# Side-chain replacements in a minibinder against an HNH domain protein

An arginine projects from a helix in the middle of this site on an HNH domain-containing protein from Gammaproteobacteria. It offers a binder both a positively charged tip and a long aliphatic stem. The starting design is a 73-residue minibinder that meets the site with a strand, a loop and a helix. Every structure and every effect on binding described here is predicted by computation, not measured.

Target sequence: MIKFEKEFIEYLMSRHKAVKIDTACSYLSYLRRVDKQLYGINFHTEVTCLDDIKNLVLGLRATGMPERSINNCDVAMRAYLNFIDVVINSEKLFPEESNIYVEGTTVSVKVNRFERNLKARVACIGHHGVTCKVCDINFNYTYGRIGTGFIHVHHVKPLSEINQEYIVDPVNDLVPVCPNCHSMLHRKTPPYTILELKKIMAK

Starting binder: RRRRGGDNMYYIVTIFLNGEYQETFDGFDTREEAEDAAADLREDSPSLYAKQNGLSPEDPFTFEVRVKEKEEE

Co-folded model of the target and the binder:
């Protein structure tokens, strides 16, 4: 059984390596083939790591499936596992698990985790795009193809407001920023707000 | 026309984490198919392999996916 089919299609079409609808639908077809060949797989619960996928691949190979078809199914299963981990399960990030007696280091790790979290990055980029919210640079426009998709993601919610179970809101808590503006935001603790840095630049 | 895969040629995709071999995907008929799979793996796999290898989410690492042409025996 393949849950979140529409969300998975949207993920495949909106990630950094975006694909067209026909290609995204082919990924679902590969998952459905695995489900059929192996007599029912609940991908969202039974496939939680690479070893689970490798076991399913061994099962597919035992059915006599051609290696090209197995490779397509394998790639699709990895895409789905990443989608589940990054998009579906992202609402369960809990900063409370950090070690309090190393809070300075832990706080830095929490901020980096939120900013480097692939699931939150994908949702932030999908909503806000890849243009810096401070200085408006778009790296693809400025640098051409080598700049495509290049942007940093900045967590704007102060860590002092996160003292319990917290689910990051990629639309309201994250913004795209270029590396220069990201560095400038962090010149103090807590970081400057987007608006503060814009006012500084407008002088 | 390039509809069918290579006559004597096939392609593999190989994954490295921090320069260490992880896995090979075999049996691609065309470079285009292998490059598409490699691009998907670069997009979706780094955190899965980092996690499998015991890296923390904040640890820097390199993740490489290489496409190599092979000749059938």
């Amino acid at each position: 059984m393949i849950k979140f089919e529409k969300e998975f299609i949207e993920y495949l079409m909106s990630r950094h390596k975006a694909v067209k609808i026909d290609t995204a639908c082919s990924y679902l077809s590969y998952l459905r083939r695995v489900d059929k060949q192996l007599y029912g797989i609940n991908f969202h619960t039974e496939v939680t790591c690479l070893d689970d996928i490798k076991n399913l691949v061994l099962g597919l190979r035992a059915t006599g499936m051609p290696e090209r078809s197995i490779n397509n199914c394998d790639v699709a299963m990895r895409a789905y596992l990443n989608f589940i981990d990054v998009v579906i399960n992202s609402e369960k990030l809990f900063p409370e698990e950090s070690n309090i007696y190393v809070e300075g280091t832990t706080v830095s790790v929490k901020v980096n985790r939120f900013e480097r979290n692939l699931k939150a990055r994908v949702a932030c980029i999908g909503h806000h795009g890849v243009t810096c919210k401070v200085c408006d640079i778009n790296f693809n426009y400025t640098y051409g193809r080598i700049g495509t998709g290049f942007i940093h993601v900045h967590h704007v919610k102060p860590l002092s407001e996160i003292n319990q179970e917290y689910i990051v809101d990629p639309v309201n808590d994250l913004v795209p920023v270029c590396p220069n503006c990201h560095s400038m935001l962090h010149r103090k603790t807590p970081p400057y707000t987007i608006l503060e840095l814009k006012k500084i630049m407008a002088k | 026309r390039r509809r069918r895969g290579g006559d004597n040629m096939y392609y593999i995709v190989t994954i490295f984490l921090n320069g260490e071999y992880q896995e090979t995907f075999d049996g691609f008929d065309t470079r285009e198919e292998a490059e598409d799979a490699a691009a998907d793996l670069r997009e979706d796999s780094p955190s899965l392999y980092a996690k499998q290898n015991g890296l923390s989410p904040e640890d820097p690492f390199t993740f490489e996916v290489r496409v190599k042409e092979k000749e059938e025996e």

The arginine is the target's R78. Each round alters the running best, initially the starting design, and is compared with it. Replacements are always in the binder.

## Round 1: L48→A

L48→A scores below the starting design. The leucine, on the binder's first helix, packs against the target's L50 and L81, and with alanine no reliable pose emerges. A methyl group is probably too small to cover this hydrophobic patch.

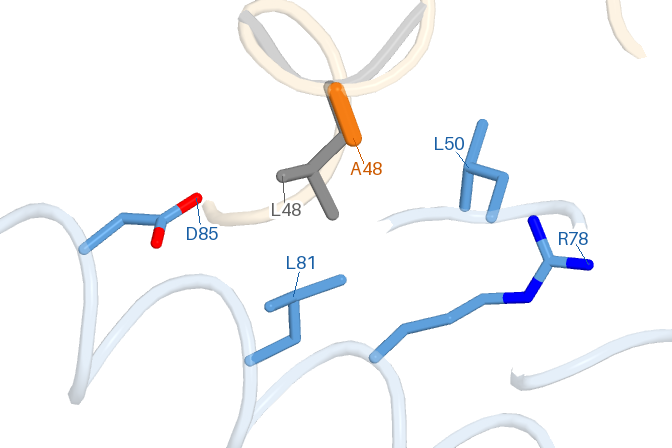
L48→A overlaid on the earlier pose near L50, R78, L81 and D85, with the old side chain gray, the new one orange and target residues blue. Each close-up shows one of several predicted models, with close polar atoms joined by dashes; a bond that most other predictions lack is treated as absent in the text.

## Round 2: D36→E

With D36→E, computed binding is essentially unchanged. The helical aspartate only grazes the target's K17, and the glutamate finds no consistent partner as the pose shifts. There seems little contact to lose, and D36 stays.

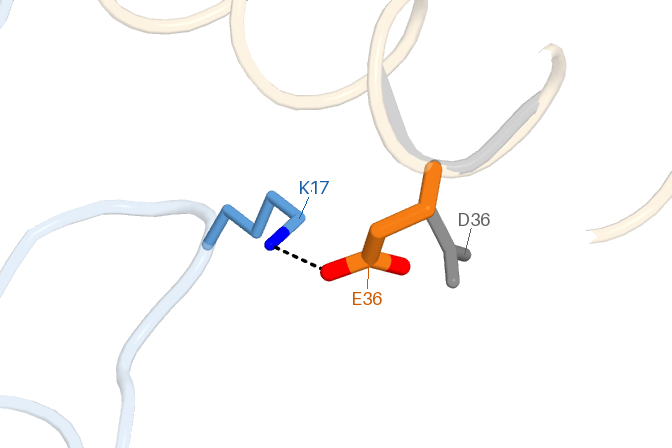
D36→E near the target's K17, with the old binder overlaid on the new pose.

## Round 3: F25→D

Computed binding goes down with F25→D. From the second strand, the phenylalanine lies against the target's D74 and R78, whereas the variant has no dependable pose. Aspartate removes the broad ring surface and may also be repelled by D74.

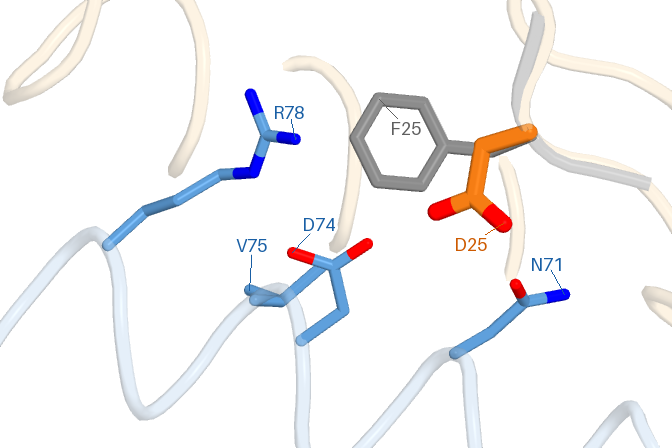
F25→D overlaid on the earlier pose beside the target's N71, D74, V75 and R78.

## Round 4: F28→Y

F28→Y scores far above the starting design and becomes the running best. Both rings pack from the loop against the target's N71, although the pose shifts. A hydroxyl may suit these polar surroundings, but no new hydrogen bond from it accounts for the gain.

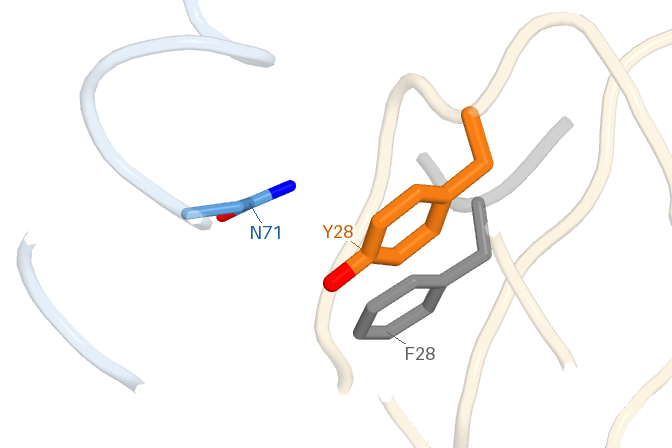
F28→Y beside the target's N71.

## Round 5: D36→E

D36→E, now alongside Y28, scores below the running best. In this background the aspartate forms a salt bridge with the target's K17. Glutamate keeps that bridge in a shifted pose, so the contacts leave the decline unexplained.

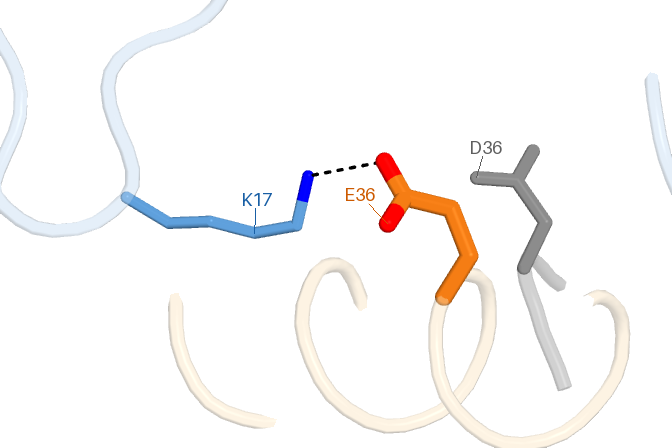
D36→E beside the target's K17.

## Round 6: E23→D

E23→D scores level with the running best and is not kept. The strand glutamate forms salt bridges with the target's K54 and R78 but lies near the like-charged D74. The shorter aspartate retains only the K54 bridge, while the pose shifts and the binder's E33 comes to rest on the target's R68. These losses and gains may cancel.

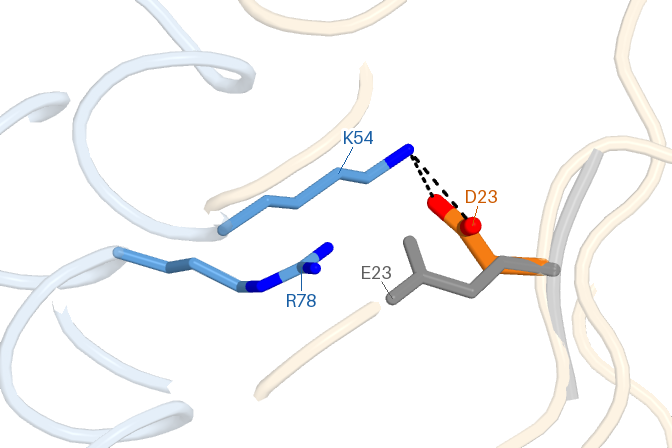
E23→D near the target's K54 and R78, with the old binder overlaid on the new pose.

## Round 7: L48→D

L48→D sends computed binding sharply down. Leucine here packs against the target's R78 and L81, and the aspartate variant cannot be placed with confidence. As with alanine, lost hydrophobic bulk is the likely cause, perhaps compounded by burying a charge.

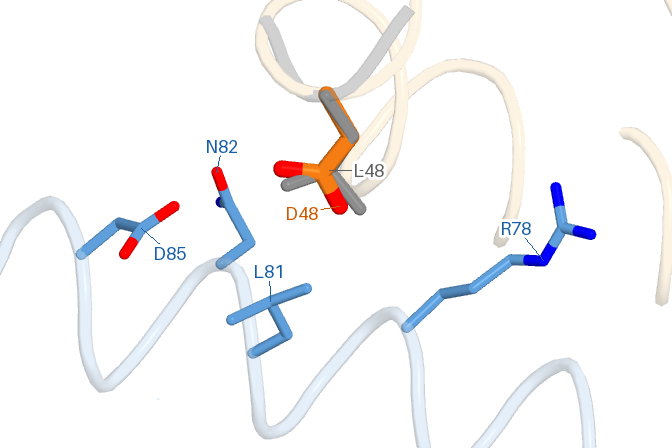
L48→D overlaid on the earlier pose among the target's R78, L81, N82 and D85.

## Round 8: G27→D

G27→D scores far below the running best. The loop glycine just brushes the target's R68, and aspartate makes no lasting contact. As the pose shifts, the binder's F25 leaves the target's N71, and the binder's D26 trades its backbone hydrogen bond to N71 for a different one. The loop may need glycine's conformational freedom.

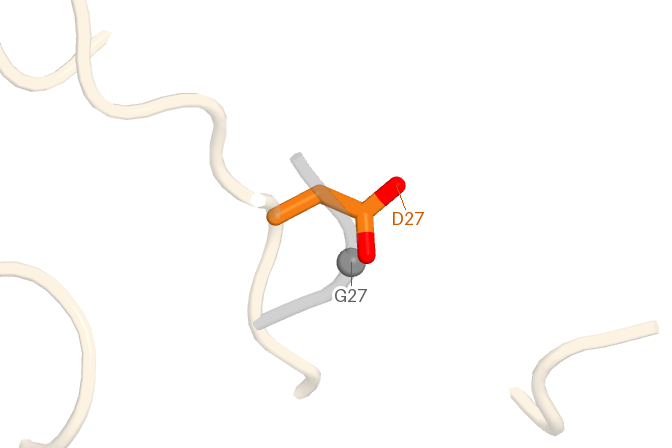
G27→D with the old binder overlaid on the new pose and no target residue close enough to draw.

## Round 9: Y28→E

Computed binding goes down steeply with Y28→E. Tyrosine packs against the target's N71, but glutamate leaves the pose uncertain. Since phenylalanine also supports a pose, the aromatic ring appears to be what this position needs.

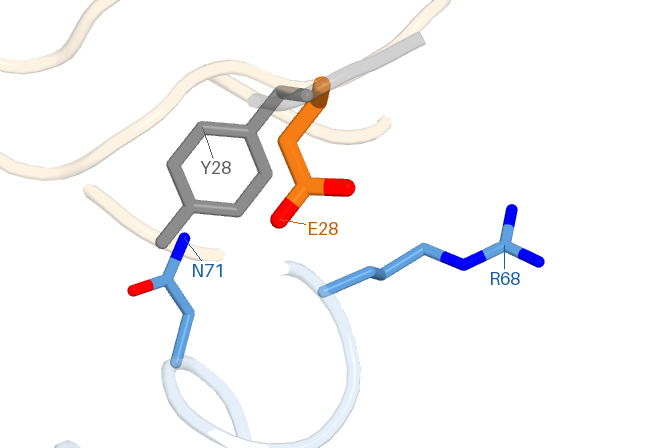
Y28→E overlaid on the earlier pose near the target's R68 and N71.

## Round 10: D44→Q

D44→Q scores far below the running best. This helical aspartate hydrogen-bonds to the target's Y11, forms a salt bridge with R15 and packs against A79 and N82. With glutamine, no convincing pose is found. Being longer and neutral, it presumably suits neither the space nor the arginine.

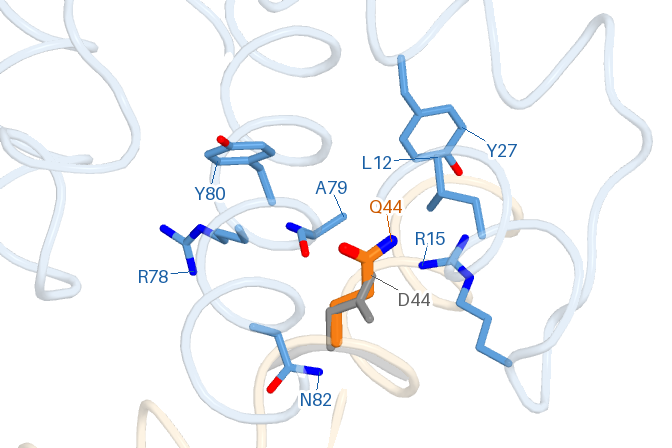
D44→Q overlaid on the earlier pose, with target residues including R15, A79 and N82.

## Round 11: D36→E, D40→F and Y49→H

Together, D36→E, D40→F and Y49→H score above the running best, and all three are carried forward. Position 36 gives up its salt bridge to the target's K17 for a light touch on T23 and Y27. Position 40 loses salt bridges to the target's R15 and K17 and a hydrogen bond to Y27; its new ring packs against H16, V19, Y27 and V75. Histidine at 49, like tyrosine, rests on the target's L50 and hydrogen-bonds to R78.

In the shifted pose, the binder's F25 gains contact with the target's V75, E43 with R15, and D44 a hydrogen bond to N82, while several contacts to H16 and K17 disappear. Covering nonpolar surface with F40 is a plausible benefit, but no single replacement can be credited.

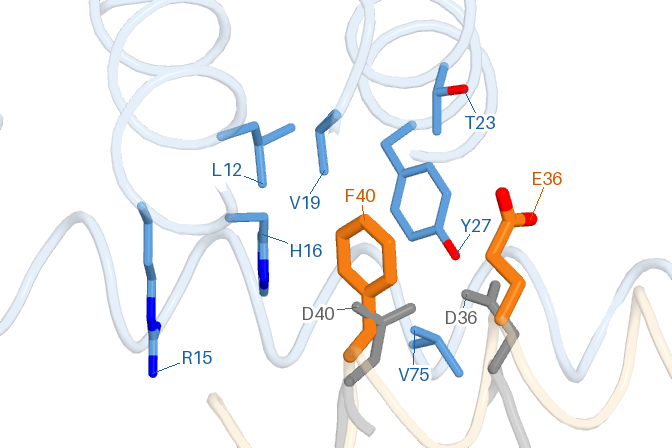
D40→F and D36→E, with target residues including H16, V19, T23, Y27 and V75.

## Round 12: L41→V

L41→V scores below the running best. The helical leucine packs against the target's V75 and R78, whereas valine scarcely reaches V75. The shorter side chain probably leaves a gap, and its branching is less suited to a helix.

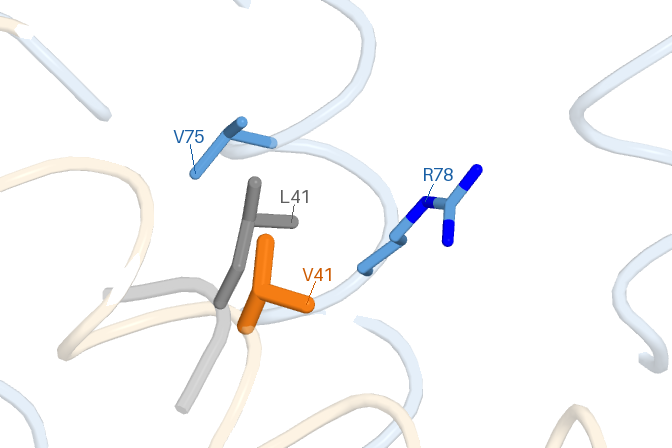
L41→V beside the target's V75 and R78.

## Round 13: E33→P

Computed binding goes up with E33→P, which joins the running best. Near the start of the helix, a salt bridge to the target's R68 gives way to packing on that arginine. The binder's E36 now packs on and hydrogen-bonds to the target's Y27, and the binder's E43 exchanges its R15 salt bridge for a hydrogen bond to the K17 backbone. Proline is often well tolerated in a helix's first turn and may steady this one.

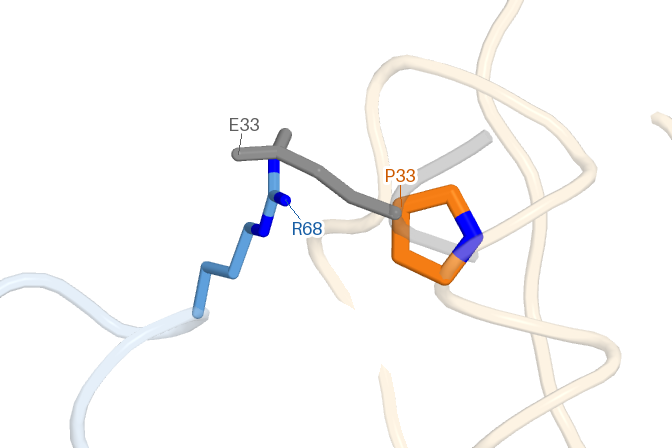
E33→P beside the target's R68.

## Round 14: F25→S

F25→S scores far below the running best. The ring spans the target's N71, D74 and R78, but serine hardly meets even N71. The binder's E36 also loses the target's Y27, and its D26 approaches the like-charged E67. Since neutral serine and charged aspartate both score below phenylalanine, the missing ring is the likeliest shared cause.

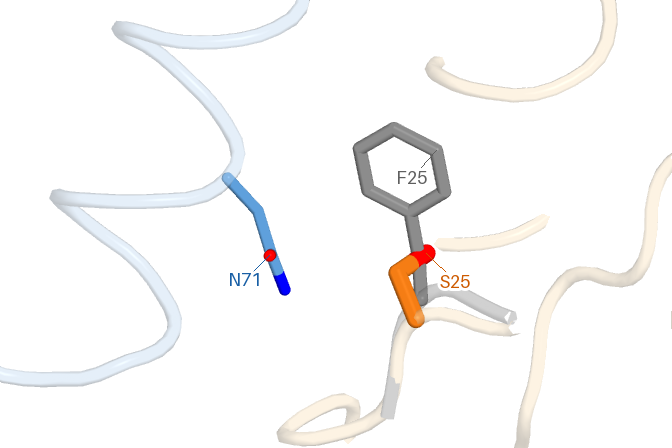
F25→S near the target's N71, with the old binder overlaid on the new pose.

## Round 15: K68→E

K68→E leaves computed binding about where it was and is not adopted. Neither side chain on this third strand makes a persistent target contact, which probably explains why reversing the charge matters little, although the binder's E36 loses its hydrogen bond to the target's Y27.

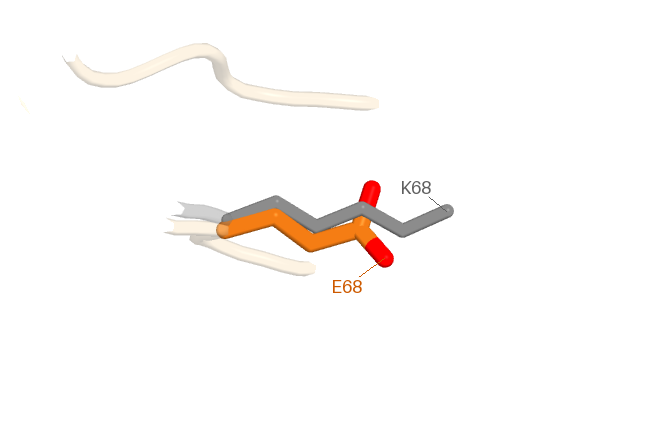
K68→E, with no target residue close enough to draw.

## The final design

The best design overall comes from round 13 and carries F28→Y, E33→P, D36→E, D40→F and Y49→H. It scores far above the start, with a confidently predicted interface.

Final binder: RRRRGGDNMYYIVTIFLNGEYQETFDGYDTREPAEEAAAFLREDSPSLHAKQNGLSPEDPFTFEVRVKEKEEE

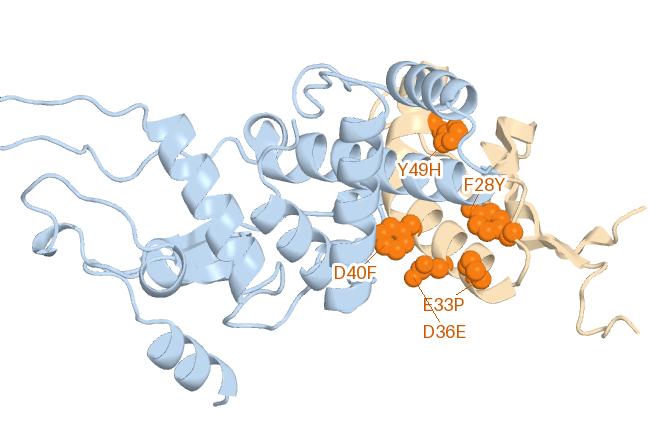
The final complex, with the target pale blue, the binder pale orange and side chains that differ from the start as orange spheres.

## What this target wants

The predictions favor substantial nonpolar side chains around the target's R78: phenylalanine at binder position 25, leucine at 41 beside the target's V75, and leucine at 48 beside L81. They also favor a short acid at 44, facing the target's Y11 and R15. The binder's loop fares best with glycine at 27 and tyrosine at 28, against the target's N71, and the helix with proline at 33. E36, F40 and H49 are supported only as a set, and E36 alone brings no predicted gain.

The changes to avoid are shrinking the packing residues at 25, 41 and 48, putting acids at 25, 27, 28 or 48, and exchanging D44 for glutamine. Although the site is rich in basic residues, the predictions do not reward every salt bridge: both later gains give some up and add close packing.